# Mutations in a minibinder against ribosomal protein uL23

The binder covered a largely hydrophobic surface, edged with charged residues, on large ribosomal subunit protein uL23 from Synechococcus sp. The site spanned helices, strands and loops, including the target's C-terminal tail.

Target sequence: MTERFTGRLADVIRRPLITEKATRALELNQYTFEVDHRAAKPDIKAAVEQLFDVKVTGISTMNPPRRSRRVGRFAGKRAQVKKAVVRLAEGSSIQLFPES

Starting binder sequence: PSMIDILIEILKKGIKRFKGRPRRLFKKFLKDLESMRRLKRRLGPSMSSKQRLAERILIEFTIQLIARLLKREAEEEARRHQ

Folding the sequences together gives this model.
């Protein structure tokens, strides 16, 4: 019953993240995204599965660097984001983008 | 040609030129791009907002991956030619 995604997909999944570590993760069929910090693992899983029509077998989330506890001078830290590493099933028969 | 067509050709060339890790990743993304291209050809203007978002994210992933992997391979190749 958690398939109900209350936020827009663009609000949950912000952008792909390609760093050296993220590139290494791709070899393990793991995709890294910046996601809304409020998104829980079930929300991220549903978004990725719906967006790419794939089966997600695991999700790890990480908080952003949080050295800014004292840096209240710039309120522009609006984009509180979370990093999510999403593991996809290898050899999934689910077509990546099936919907009309 | 669309961006997807361009990326598909780049990935096909990379698959022929590289081996190991970059080739496996190029193959993975090539399959995804070809599936998106088929969907785009079937639906065209009828693609949903969700499907257009998926297309944009897939394209962005592919561009960044290609750039990073090709840069790494070029640096390794340059080092070996010294």

The 82-residue binder met this surface with its second and third helices. All structures and effects on binding were computed, not measured. Each candidate was made from and compared with the working design, the best one so far.

## Threonine in place of Arg24

The binder's Arg24, in helix 2, had no steady target contact. In a word, the predicted effect of threonine was neutral, and it was not kept. Threonine made no steady contact either, and a salt bridge between binder Arg21 and target Glu27 disappeared at no apparent cost.

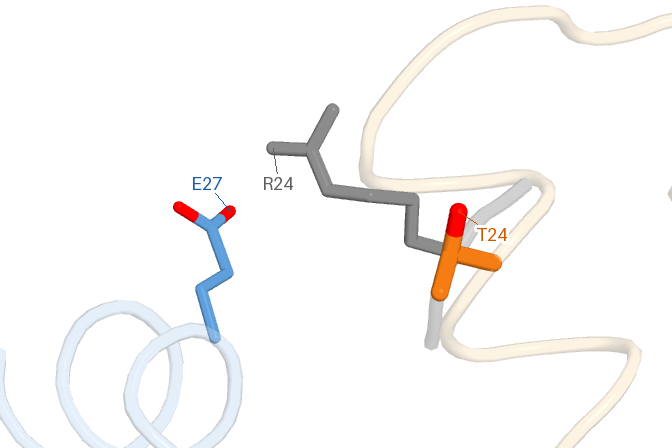
Threonine (orange) in place of binder Arg24 (gray), with target Glu27 (blue). Only one of the repeated predictions is pictured each time, with dashes for its possible hydrogen bonds; a bond that most other predictions lack is treated as absent in the text.

## Valine in place of Arg68

Arg68, in binder helix 3, hydrogen-bonded to the target's Ile18 backbone and lay against Ile18, Thr19 and Thr23. With valine, predicted binding improved, and this became the working design. Valine touched target Ile18, Thr19 and Glu20, while binder Arg24 gained a salt bridge to target Glu27. A compact nonpolar group may have suited this loop better than a long charged one.

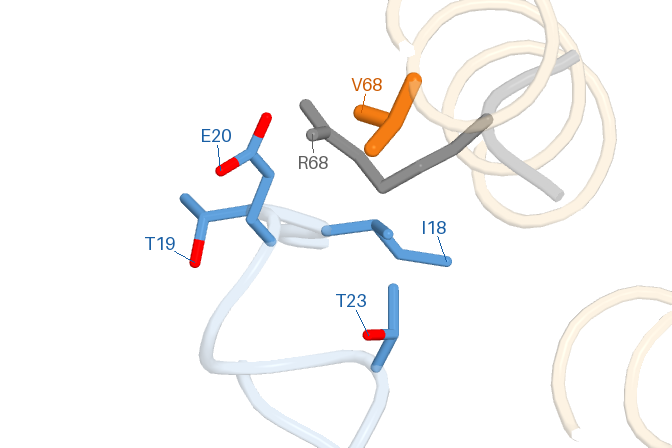
Valine in place of Arg68, with target Ile18, Thr19, Glu20 and Thr23.

## Tryptophan in place of Phe29, histidine in place of Gln51

Binder Phe29 (helix 2) rested on target Leu26, and binder Gln51 (helix 3) on target Phe97. The pair seemed unfavorable to modelled binding and was dropped. The binder sat differently, with tryptophan hydrogen-bonded to the target's Arg14 backbone and histidine grazing its Glu20. Added bulk may have forced the move, but neither mutation was tested alone.

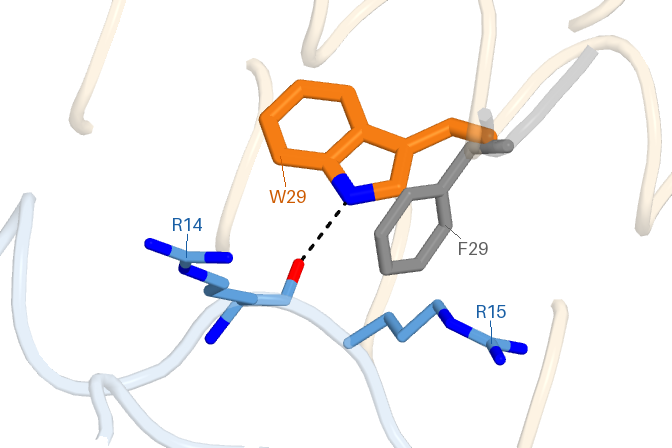
Tryptophan in place of Phe29, with target Arg14 and Arg15 and the old binder laid onto the new pose.

## Serine in place of Leu53

Leu53, in binder helix 3, nestled against target Leu9, Ala10 and Leu51. Following the mutation to serine, the binder was expected to bind far less tightly, so leucine stayed. Serine only brushed target Leu51, probably being too small and polar to cover this hydrophobic patch.

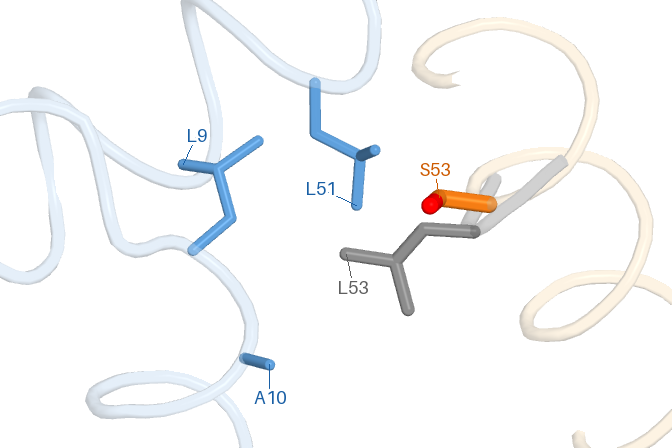
Serine in place of Leu53, with target Leu9, Ala10 and Leu51.

## Lysine in place of Phe61

Phe61, in binder helix 3, contacted target Pro16, Ile18, Tyr31 and Phe33. Predicted binding strength with lysine was far lower than for the working design, which stood. The binder could not be placed reliably, plausibly because burying a charge among those residues was costly.

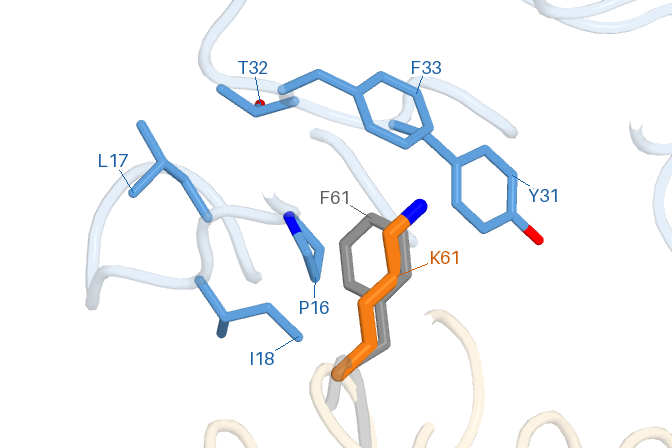
Lysine in place of Phe61, laid onto the earlier pose, with target Pro16, Ile18, Tyr31 and Phe33.

## Tryptophan in place of Phe61

Tryptophan brought a larger ring to the same hydrophobic cluster. The computed verdict was worse, and it was set aside. It kept phenylalanine's contacts and added target Phe52 and Ile94, but binder Lys28 lost its hydrogen bond to target Asn29, and binder Ala54 left target Phe52. The ring may have wedged neighboring contacts apart.

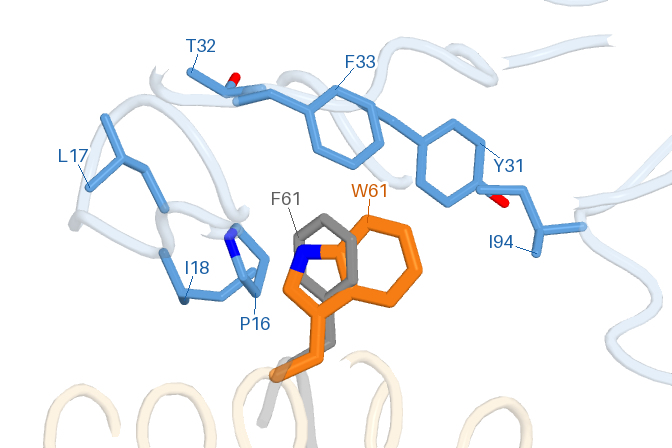
Tryptophan in place of Phe61, with target Pro16, Ile18, Tyr31, Phe33 and Ile94.

## Methionine in place of Phe61

Methionine offered that cluster an unbranched side chain instead of a ring. Here modelled binding got better, and the mutation was carried forward. Methionine touched target Pro16, Ile18, Tyr31 and Ile94, though not Phe33. A flexible nonpolar chain probably fitted more easily than a rigid one.

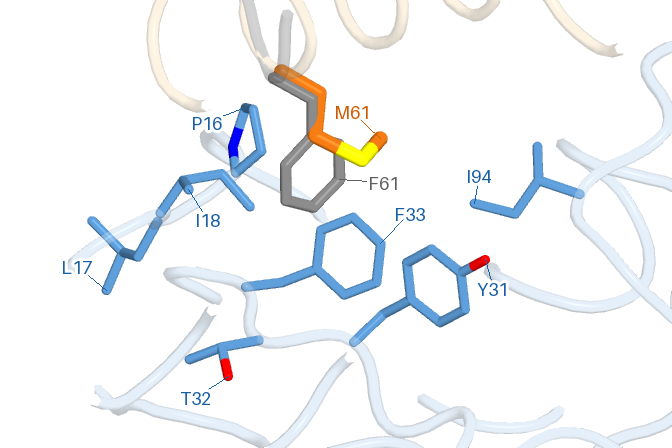
Methionine in place of Phe61, with target Pro16, Ile18, Tyr31, Phe33 and Ile94.

## Serine in place of Gln64

In the working design, Gln64 of helix 3 hydrogen-bonded to the target backbone at Pro16 and Ile18. Serine appeared unfavorable to predicted binding and was not adopted. It still touched target Ile18 but made neither bond, presumably for lack of reach.

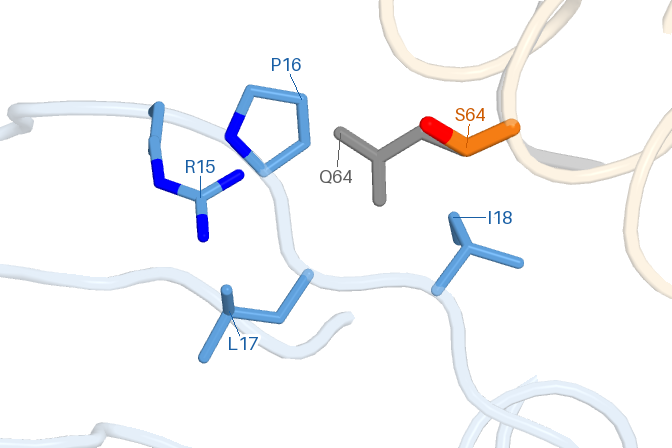
Serine in place of Gln64, with target Pro16 and Ile18.

## Methionine in place of Asp32, glycine in place of Leu69

Binder Asp32 (helix 2) touched target Ile94, and binder Leu69 (helix 3) touched target Thr23. After both mutations, the binder was predicted to bind more tightly, and both entered the working design. Methionine lay against target Leu96 and Phe97, glycine had no steady contact, and binder Leu39, Gln51 and Leu58 lost contacts with the tail. Trading a charge for a nonpolar chain beside the hydrophobic tail may have helped, although neither mutation was isolated.

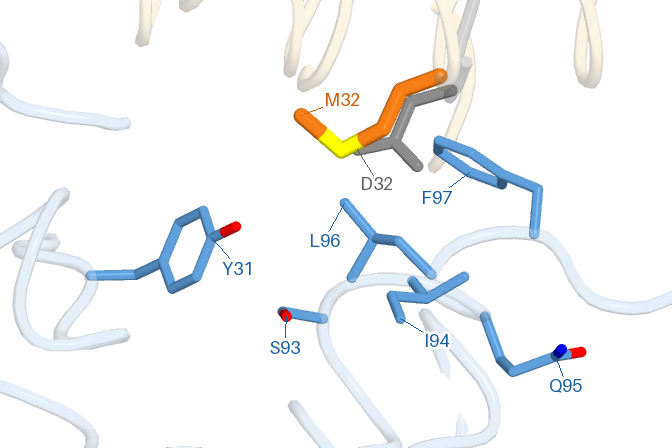
Methionine in place of Asp32, with target Ile94, Leu96 and Phe97.

## Tryptophan in place of Lys28, aspartate in place of Leu39

In binder helix 2, Lys28 hydrogen-bonded to target Asn29, while Leu39 now lacked a steady partner. Computed binding strength for the pair was far below that of the working design, and both were discarded. Tryptophan met target Leu26 and Tyr31, while aspartate and several other binder residues met target Phe97. The lost hydrogen bond, a charge beside the hydrophobic tail, or both could have been responsible.

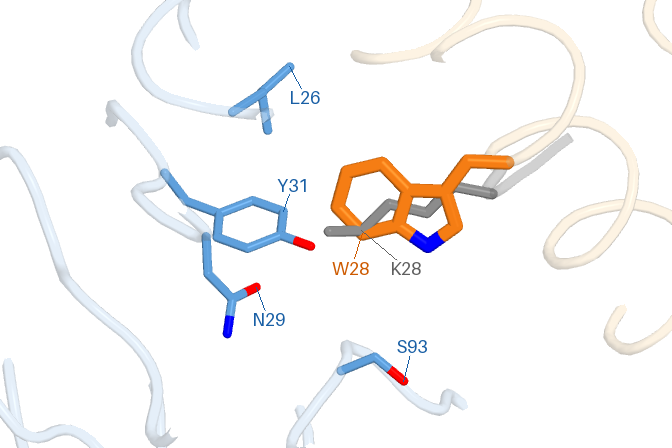
Tryptophan in place of Lys28, with target Leu26, Asn29 and Tyr31.

## Phenylalanine in place of Met61

Binder Met61 now touched target Pro16, Ile18 and Tyr31. Summed up in a word, the prediction for restoring phenylalanine was worse, so methionine remained. The ring regained target Phe33, suggesting again that fit mattered more than an extra contact.

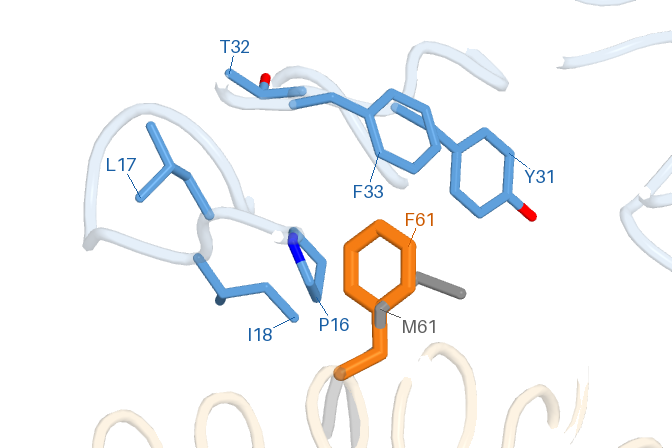
Phenylalanine in place of Met61, with target Pro16, Ile18, Tyr31 and Phe33.

## Glutamine in place of Glu60

Glu60, in binder helix 3, formed a salt bridge with target Arg15 and leaned on target Pro16. With glutamine, predicted binding stayed about where it was, and the working design was unchanged. Glutamine kept only the proline contact, and binder Arg72 also lost its bridge to target Glu20. These charge pairs perhaps contributed little in competition with water.

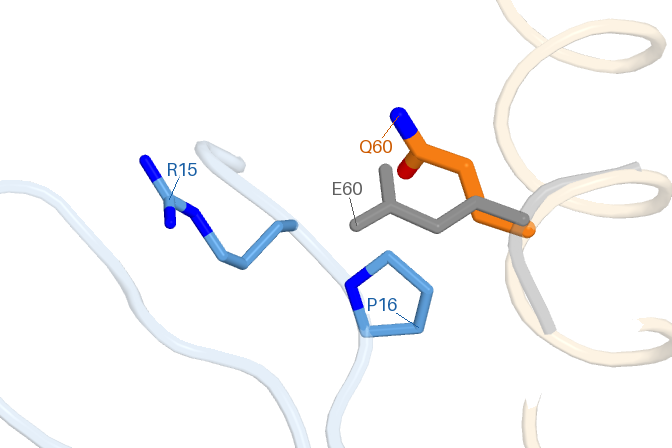
Glutamine in place of Glu60, with target Arg15 and Pro16.

## Lysine in place of Arg42

Arg42, in binder helix 2, only skimmed target Ser100. Lysine seemed inconsequential for modelled binding and was not retained. It had no steady contact, as might be expected at the margin of the interface.

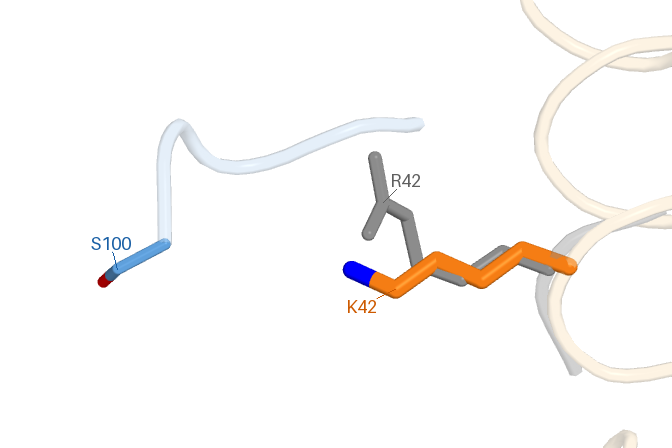
Lysine in place of Arg42, with target Ser100.

## Arginine in place of Leu25

Leu25, in binder helix 2, sat against a target helix at Thr23, Leu26 and Glu27. Following the mutation to arginine, far weaker binding was predicted, and leucine was kept. No dependable arrangement of the complex emerged. A long charged chain probably could not replace leucine's nonpolar packing, even with a glutamate nearby.

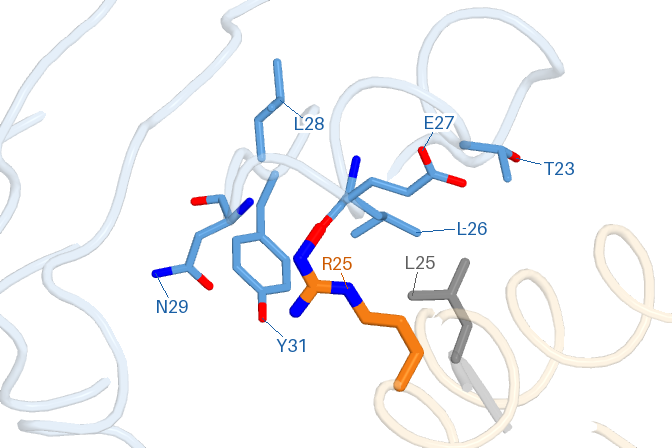
Arginine in place of Leu25, laid onto the earlier pose, with target Thr23, Leu26 and Glu27.

## Valine in place of Gln64

Binder Gln64 still hydrogen-bonded to the target backbone at Pro16 and Ile18. Expected binding strength with valine was far lower, so glutamine stayed. The binder's placement became uncertain. Valine could not supply those bonds, and its branching, less suited to a helix, may have added to the cost here.

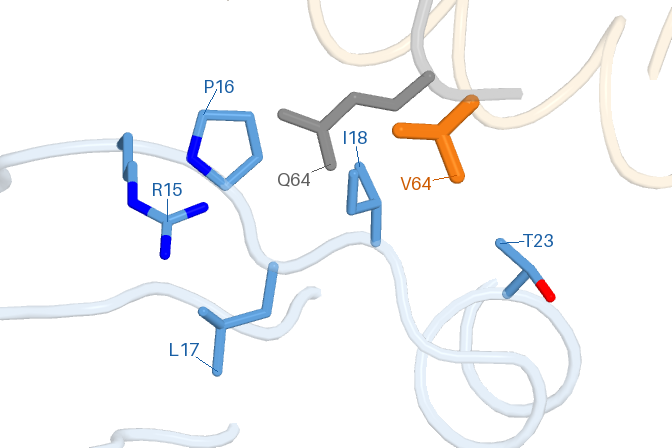
Valine in place of Gln64, laid onto the earlier pose, with target Pro16 and Ile18.

## Asparagine in place of Leu53, valine in place of Leu65

In binder helix 3, Leu53 covered target Leu9, Ala10 and Leu51, and Leu65 touched target Ile18. In short, the pair was predicted to be worse and was rejected. Asparagine exchanged leucine's packing for a hydrogen bond to the target's Ala10 backbone, while valine still reached Ile18. Lost hydrophobic cover would agree with the serine result at position 53, but valine's share was unknown.

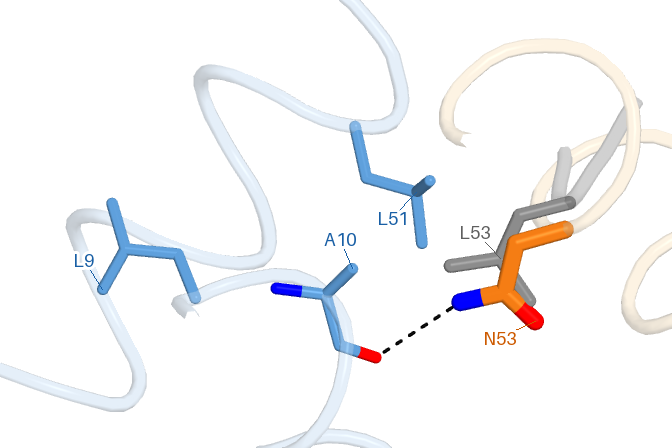
Asparagine in place of Leu53, with target Leu9, Ala10 and Leu51.

## The resulting design

The best candidate overall carried methionine in place of both Asp32 and Phe61, valine in place of Arg68, and glycine in place of Leu69. Its predicted binding was far better than the starting design's, and its interface was confidently modelled.

Final binder sequence: PSMIDILIEILKKGIKRFKGRPRRLFKKFLKMLESMRRLKRRLGPSMSSKQRLAERILIEMTIQLIAVGLKREAEEEARRHQ

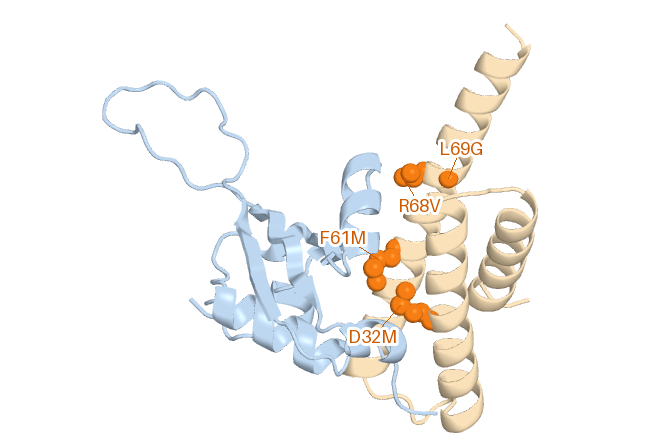
The final complex, with the target pale blue, the binder pale orange and side chains that differ from the start as orange spheres.

## What this target wanted from a binder

The predictions favored well-fitted nonpolar side chains along binder helix 3: leucine at 53 against target Leu9 and Leu51, flexible methionine rather than an aromatic ring at 61, and compact valine at 68. Among them, position 64 favored glutamine, polar and long enough to hydrogen-bond to the target backbone.

On binder helix 2, they favored leucine at 25. Less certainly, since the evidence came from paired mutations, they favored lysine at 28, phenylalanine at 29 and methionine at 32 against the target's tail. Binder positions 24, 42 and 60 tolerated the mutations tried.

The choices to avoid, by these predictions, were a positive charge at binder position 25 or 61, a small polar residue at 53, and a short side chain at 64.